The target was a SiaC family regulatory phosphoprotein domain-containing protein from Bacteroidota.

Target sequence: MEKHVIQEELKNCPGIVYYPDTNQLELVGRSIPENPELIFRRLDEWITLHFEKNKALNINIQLEYINSGSSKYLYEILKRLTGFGRSGNDVKMKWLYEEDDEAMLELGEHYRDTAGIPLQIEMIV

Starting antibody Fv, with VH and VL each numbered sequentially: VH: QVQLVQSGAEVKKPGASVKVSCKASGYTFTGYYIHWVRQAPGQGLEWMGYIYAGNGKIKYNEKFKGKATMTSDTSASTAYMELSSLRSDDTAVYYCARPGFPFGRALAYWGQGTTVTVSS VL: DIVMTQSPSTLSASVGDRVTITCKASQSIYNGLAWYQQKPGKAPKLLISDASNLESGVPSRFSGSGSGTEFTLTISSLQPDDFATYFCQQVTSRRYTFGQGTKLEIK

Predicted complex (target, then binder):
């Protein structure tokens, strides 16, 4: 099945793509857009529609950088996904960080430690 | 309204210790990092470290490891910083500060500062 | 550590002037930069986050720009209340570092 592009990866905007064959949503790249609300609202709307017809989602988050403006909207997305998981859906969330990226590791840990978000935090080489 | 109120000025002799307090009000204390920043007389700002009030996780600037000890008391909504083995070059204003929101990095709220003077 | 270098160290200007303060990072910090204003005897006040995001309650004559390694703070029409010291801070690395400061003085 063809992938679904929610947000095209640009220099300052994360790529957000859903792969139906593996039921996998990927967030990659940099999130420093002028209007992060617009990008994350599209993602939020997609998540709503996804769980109307599906009971599972795998999400991988592999960001090179995310600014403060974007990180509060990402938090709301992760909270909402956690809520779907608590309602009986099979939701798996991975936070992938590069070796020596202390800032991204610490951000993933902060999300996990806040509101009980069940991130699987994994180093990539 | 968010407020950070610090303890009063201290005058200490070399070799003593000082513990500066930062009492938070107007928000959920356990949801935020508290940063400590120093400013020596006539000098710029220097980040010392932070503590996450929710679980006590700490990161020190390496320059201040062994000098500064950061703690918090969630029941009192208060962060603390203790400076040990004071020297004259520890004379500075010490600020506590908090980000504007839990995942923010820029420091939107600041305490009034605590002047620590170390003189013989 | 990421070194933040401000220029100039001191800037003399008159009310109504357009002033620009620059901040250079020793490596890319993307847009992870904050600007602060500090008056004598007072705590710093956050003006700008994420390089260009004006904080609530900050006058619109303040603006920030830049990304990567070079950043500017601009005051479009200087007011008497704006004479202060200005600091940049990188917040991309969790080992936060400040610029050395720029003192903006009345001419």
């Amino acid at each position: 099945m063809e992938k679904h592009v929610i947000q095209e990866e640009l220099k300052n905007c994360p790529g957000i793509v859903y792969y139906p064959d593996t039921n996998q949503l990927e967030l990659v790249g940099r999130s420093i857009p002028e209007n992060p609300e617009l990008i994350f609202r599209r993602l939020d709307e997609w998540i709503t529609l996804h769980f109307e017809k599906n009971k599972a989602l795998n999400i991988n988050i592999q960001l090179e950088y995310i600014n403060s403006g974007s990180s509060k909207y990402l938090y709301e997305i992760l909270k909402r996904l956690t809520g779907f998981g608590r309602s009986g859906n099979d939701v798996k969330m991975k936070w992938l960080y590069e070796e020596d990226d202390e800032a991204m590791l610490e951000l993933g840990e902060h999300y996990r430690d806040t509101a009980g978000i069940p991130l699987q935090i994994e180093m990539i080489v | 309204q968010v407020q950070l109120v610090q303890s009063g000025a201290e005058v200490k002799k070399p070799g003593a210790s000082v513990k500066v307090s930062c009492k938070a009000s107007g928000y959920t204390f356990t949801g935020y990092y508290i940063h400590w920043v120093r400013q020596a007389p006539g000098q710029g700002l220097e980040w010392m470290g932070y503590i996450y009030a929710g679980n006590g996780k700490i990161k020190y600037n390496e320059k201040f490891k062994g000098k500064a000890t950061m703690t918090s008391d969630t029941s009192a909504s208060t962060a603390y910083m203790e400076l040990s083995s004071l020297r004259s070059d520890d004379t500075a204003v010490y600020y506590c500060a908090r980000p504007g929101f839990p995942f923010g990095r820029a420091l939107a709220y600041w305490g009034q500062g605590t002047t620590v003077t170390v003189s013989s | 550590d990421i070194v933040m270098t401000q220029s100039p160290s001191t800037l003399s200007a008159s009310v109504g002037d357009r002033v620009t303060i620059t901040c250079k990072a020793s490596q890319s910090i993307y847009n992870g930069l904050a600007w602060y204003q500090q008056k004598p005897g007072k705590a710093p006040k956050l003006l700008i986050s994420d390089a260009s995001n004006l904080e609530s309650g900050v006058p619109s004559r303040f603006s920030g720009s830049g990304s990567g390694t070079e950043f500017t703070l601009t005051i479009s029409s200087l007011q008497p209340d704006d004479f202060a010291t200005y600091f940049c801070q990188q917040v991309t690395s969790r080992r936060y570092t400040f610029g050395q400061g720029t003192k903006l003085e009345i001419k």

All structures and binding changes were computed rather than measured, reflecting how a structure prediction model rated each variant's interface.

In the VL Asn31Ile variant, predicted recognition of the target was poorer than in the starting design. Asn31, in CDR-L1, had rested against target loop residues Ile32 and Asn67, but with isoleucine the binder could not be placed reliably. A branched, nonpolar side chain may have been a poor partner for the amide of Asn67. The starting design remained the running best.

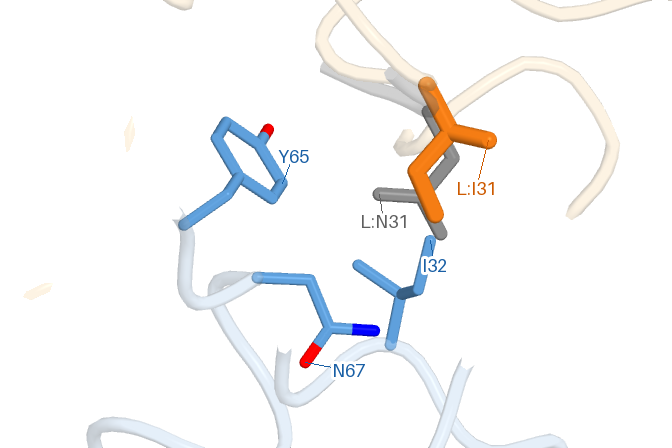
VL Asn31Ile beside target Ile32, Tyr65 and Asn67, with the old side chain gray, the new one orange and target residues blue. Only one of the repeated predictions is pictured each time, with dashes for its possible hydrogen bonds; the discussion ignores those that don't recur across predictions.

What VL Asp50Tyr produced was weaker predicted binding. From CDR-L2, Asp50 had touched target Asn67 and Ser68 and hydrogen-bonded to the backbone of Ser68 and Gly69. The variant gave no dependable structure of the complex. A small carboxylate suits the exposed backbone amides at the start of a helix, a role that bulky tyrosine probably could not fill. Asp50 stayed.

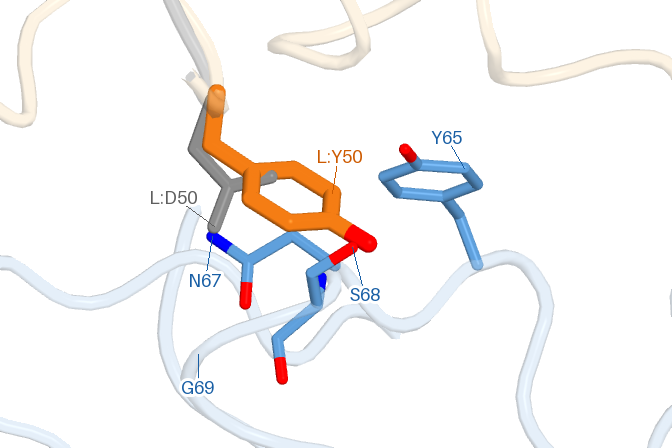
VL Asp50Tyr, laid onto the earlier design's pose, with target Tyr65, Asn67, Ser68 and Gly69.

Seemingly, the VL Thr92Lys variant's modelled affinity was far higher than that of the running best. Both residues at this CDR-L3 position lay against target Tyr65, so the contacts did not explain the gain. Lysine's longer, positively charged side chain may have suited the acidic residues on this face of the target. The variant became the running best.

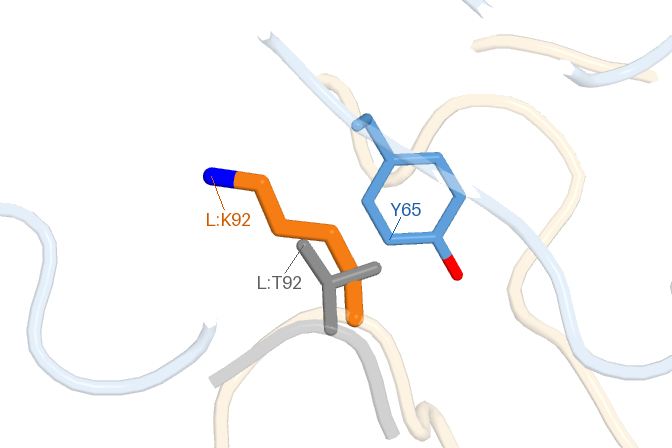
VL Thr92Lys next to target Tyr65.

VL Tyr30Phe left predicted binding essentially unchanged. Tyr30, in CDR-L1, had contacted target Arg30, Ile32 and Tyr65 and hydrogen-bonded to Glu64. Phenylalanine lay against Arg30, Glu64 and Tyr65, giving up the hydrogen bond and the Ile32 contact. The hydroxyl therefore appeared to contribute little, and the swap was not kept.

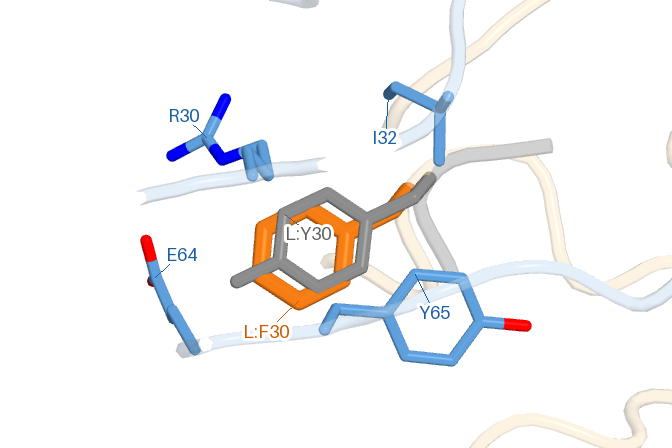
VL Tyr30Phe among target Arg30, Ile32, Glu64 and Tyr65.

With VH Phe103Leu, computed binding deteriorated sharply versus the running best. Phe103, in CDR-H3, had nestled among target helix residues Tyr75, Leu107, His110, Tyr111 and Thr114, with a backbone hydrogen bond to Ser71. The leucine variant's placement was uncertain. Although also hydrophobic, leucine is smaller and lacks a flat ring, so it probably could not fill this aromatic-rich site. Phe103 was retained.

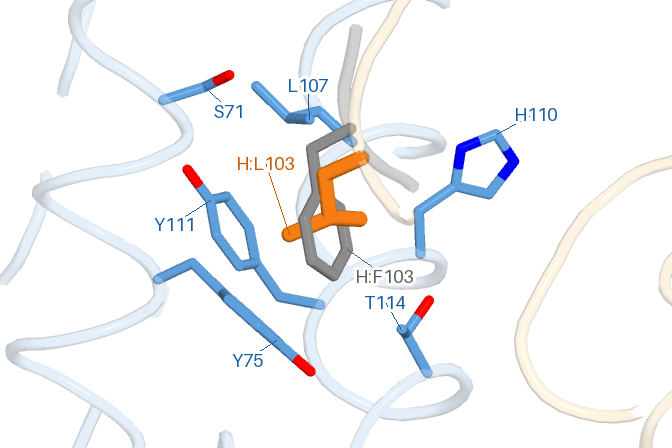
VH Phe103Leu with target Ser71, Tyr75, Leu107, His110, Tyr111 and Thr114.

According to the structural model, VL Tyr30Gly greatly decreased binding. Glycine removed the side chain that had spanned target Arg30, Ile32, Glu64 and Tyr65, and no trustworthy arrangement of the complex emerged. Since losing only the hydroxyl had been tolerated, the likely cause was lost bulk, perhaps compounded by a more flexible CDR-L1. The running best was unchanged.

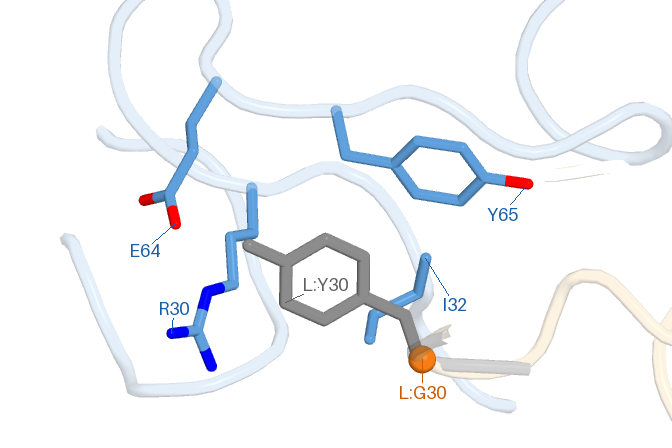
VL Tyr30Gly, laid onto the earlier design's pose, with target Arg30, Ile32, Glu64 and Tyr65.

In the VL Arg94Ser variant, predicted recognition of the target was improved over the running best. Arg94, in CDR-L3, had touched target Ala103 and formed a salt bridge with Glu106, whereas serine contacted and hydrogen-bonded to Glu102. Other contacts rearranged too: among them, VH Tyr52 traded its hydrogen bond to target Thr114 for simple packing, and VH Arg105 left target Tyr65. A small polar residue may have fitted more easily against this helix, outweighing the lost salt bridge. Ser94 was carried forward.

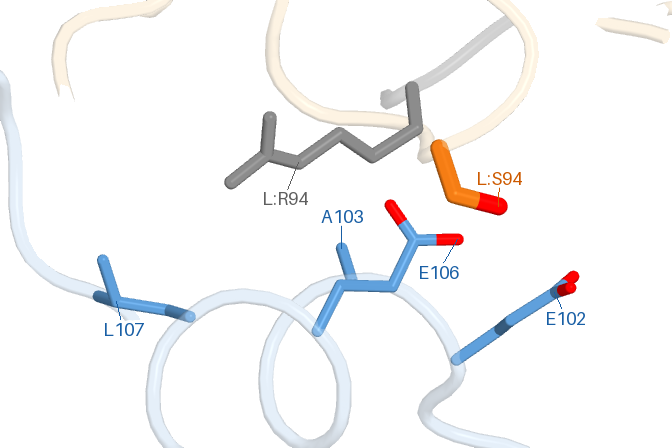
VL Arg94Ser facing target Glu102, Ala103, Glu106 and Leu107.

What VL Tyr30Leu produced was practically unaltered binding in the prediction. Leucine kept tyrosine's contacts with target Arg30 and Tyr65 but neither touched nor hydrogen-bonded to Glu64. Taken with the phenylalanine and glycine results, this suggested that the position needed a sizeable hydrophobic side chain, though not necessarily a ring. Tyr30 stayed in place.

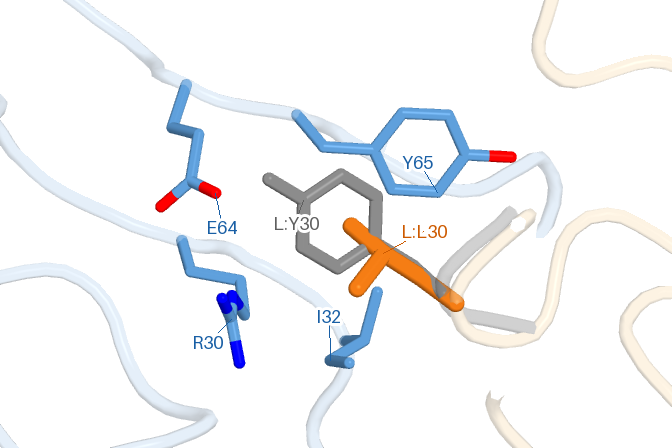
VL Tyr30Leu near target Arg30, Ile32, Glu64 and Tyr65.

The VL Asn31Asp variant's computed affinity appeared higher than that of the running best. Asparagine had by then been contacting target Ile32 and Asn67 and hydrogen-bonding to the latter. Aspartate preserved all of this and added a hydrogen bond to target Tyr65. Nearly identical in shape but a stronger acceptor, it plausibly satisfied polar groups that isoleucine could not. The swap joined the running best.

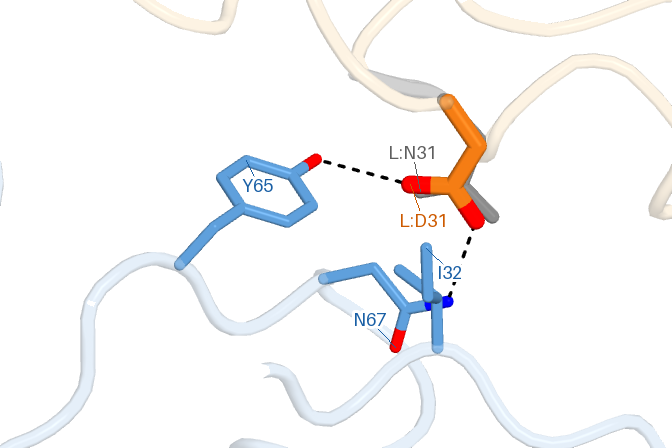
VL Asn31Asp with target Ile32, Tyr65 and Asn67.

VL Lys92Glu weakened predicted binding. Glutamate still leaned on target Tyr65, as threonine and lysine had, but brought its negative charge close to target Asp101. Contacts gained elsewhere, including a salt bridge from VH Lys57 to target Asp113, did not compensate. Charge repulsion was a reasonable explanation, consistent with lysine's advantage over neutral threonine. Lys92 was kept.

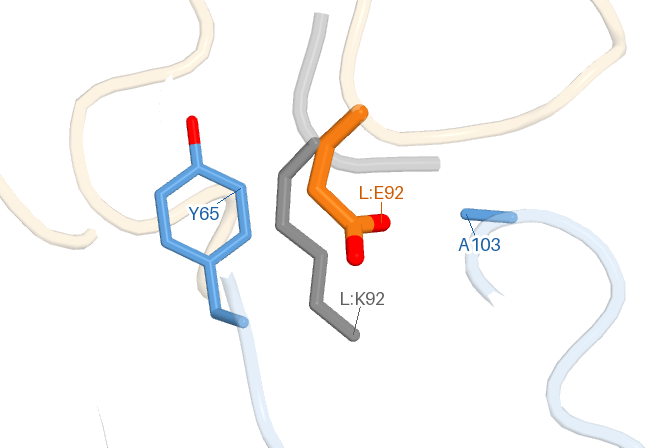
VL Lys92Glu alongside target Tyr65 and Ala103.

With VL Glu55Gln, modelled binding held roughly steady versus the running best. Neither residue at this CDR-L2 position made a consistent contact with the target, so the charge presumably lay too far from the interface to matter. The swap was set aside.

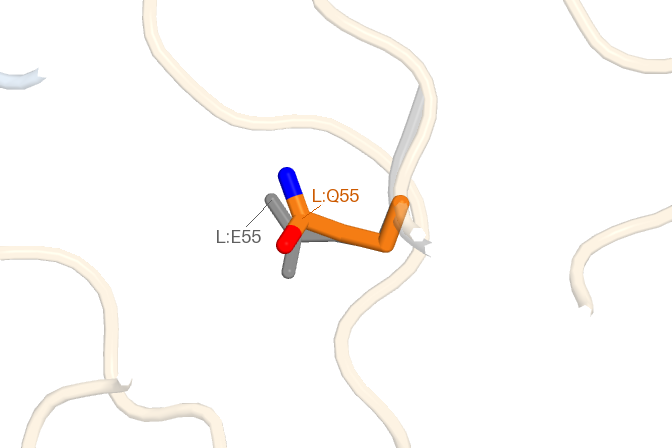
VL Glu55Gln, with no target residue close enough to be drawn.

According to the structural model, VL Ile29Asp decreased binding by a wide margin. Ile29, in CDR-L1, had only grazed target Tyr65, and aspartate made no lasting contact. However, the binder shifted on the target, and VL Ser94 lost its hydrogen bond to target Glu102. A hydrophobic residue here commonly points inward and anchors the loop, so a charge may have disturbed the support for neighbouring Tyr30 and Asp31. Ile29 was retained.

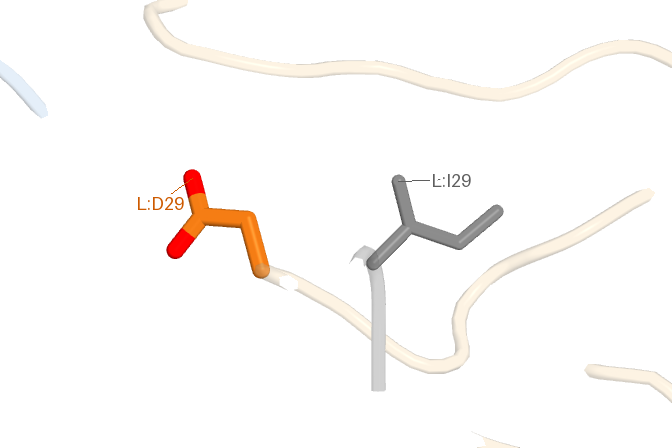
VL Ile29Asp, with the old binder laid onto the new pose and no target residue near enough to be drawn.

In the VH Arg105Phe variant, predicted recognition was about equal to that of the running best. This CDR-H3 position exchanged a backbone hydrogen bond with target Ser68 for a nonpolar contact with Leu107. Elsewhere, VL Asp50 gained a hydrogen bond to target Ser68, VH Tyr50 gained one to target His110, and VH Lys57 formed a salt bridge with target Asp113. The gains and the loss may have cancelled out, and Arg105 stayed.

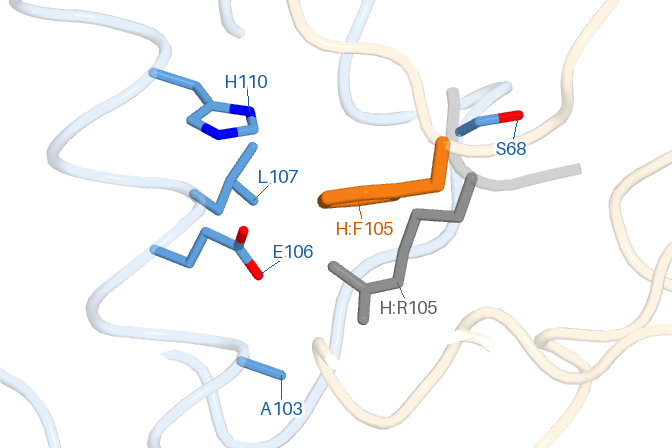
VH Arg105Phe with target Ser68, Ala103, Glu106, Leu107 and His110.

What VH Gly31Phe produced was tighter predicted binding. Glycine, in CDR-H1, had merely brushed target His110 and Thr114. Phenylalanine settled against Thr114 and made a backbone hydrogen bond to His110. VH Phe103 also regained a contact with Thr114, while VL Ser94 lost its hydrogen bond to target Glu102. The ring probably covered helix surface that glycine had left open. This variant became the running best.

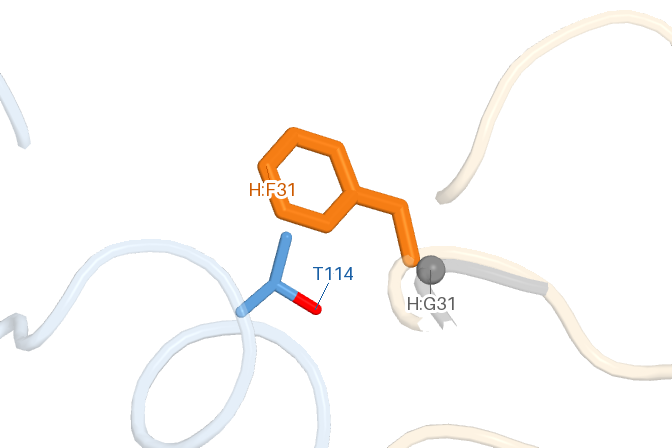
VH Gly31Phe beside target Thr114.

Seemingly, the VL Tyr30Trp variant's predicted affinity was much the same as that of the running best. Tryptophan covered the same target residues as tyrosine, Arg30, Ile32, Glu64 and Tyr65, without the hydrogen bond to Glu64. That bond again looked dispensable, and the larger ring brought no evident benefit. The swap was not adopted.

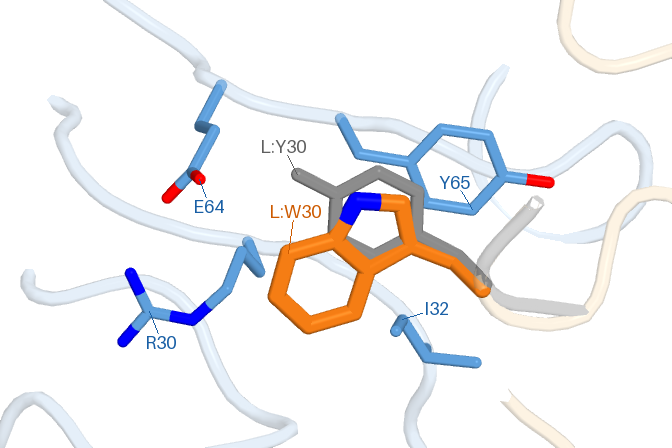
VL Tyr30Trp among target Arg30, Ile32, Glu64 and Tyr65.

The best design overall carried VL Thr92Lys, VL Arg94Ser, VL Asn31Asp and VH Gly31Phe. It ranked far above the starting design in predicted binding, and its interface was modelled with confidence.

Final sequence: VH: QVQLVQSGAEVKKPGASVKVSCKASGYTFTFYYIHWVRQAPGQGLEWMGYIYAGNGKIKYNEKFKGKATMTSDTSASTAYMELSSLRSDDTAVYYCARPGFPFGRALAYWGQGTTVTVSS VL: DIVMTQSPSTLSASVGDRVTITCKASQSIYDGLAWYQQKPGKAPKLLISDASNLESGVPSRFSGSGSGTEFTLTISSLQPDDFATYFCQQVKSSRYTFGQGTKLEIK

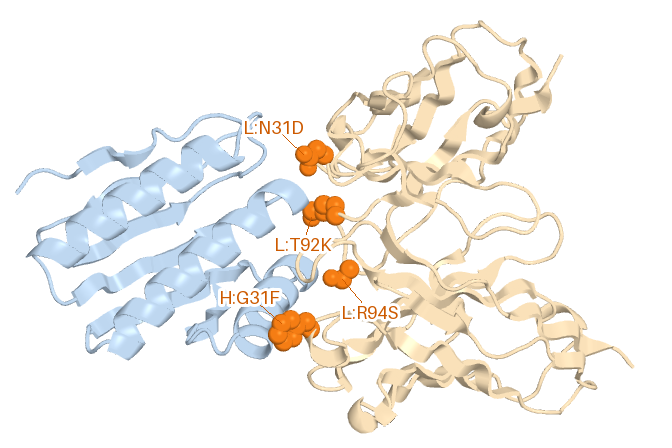
The whole final complex, with the target pale blue, the binder pale orange and the side chains that differ from the start as orange spheres.

On the target's helices, the predictions favored an aromatic anchor at VH 103, set among target Tyr75, Leu107, His110, Tyr111 and Thr114, and phenylalanine over glycine at VH 31. In the final model, VH Tyr33 and Tyr52 also met target His110, while VH Lys57, VH Lys59 and VL Arg95 paired with the target's acidic patch of Glu102, Glu106 and Glu109, although these positions were never varied. Positive charge was not preferred everywhere along that patch, since a small, polar serine outranked arginine at VL 94.

Around the target's loops, the predictions favored hydrophobic bulk at VL 30, where tyrosine, phenylalanine, leucine and tryptophan served about equally. They also favored aspartate at VL 31 facing target Tyr65 and Asn67, aspartate at VL 50 facing the backbone of target Ser68 and Gly69, and lysine at VL 92 against target Tyr65. The changes to avoid, by these predictions, were leucine at VH 103, glycine at VL 30, isoleucine or tyrosine in place of the small polar residues at VL 31 and VL 50 respectively, and a negative charge at either VL 92 or the probable loop anchor, VL 29.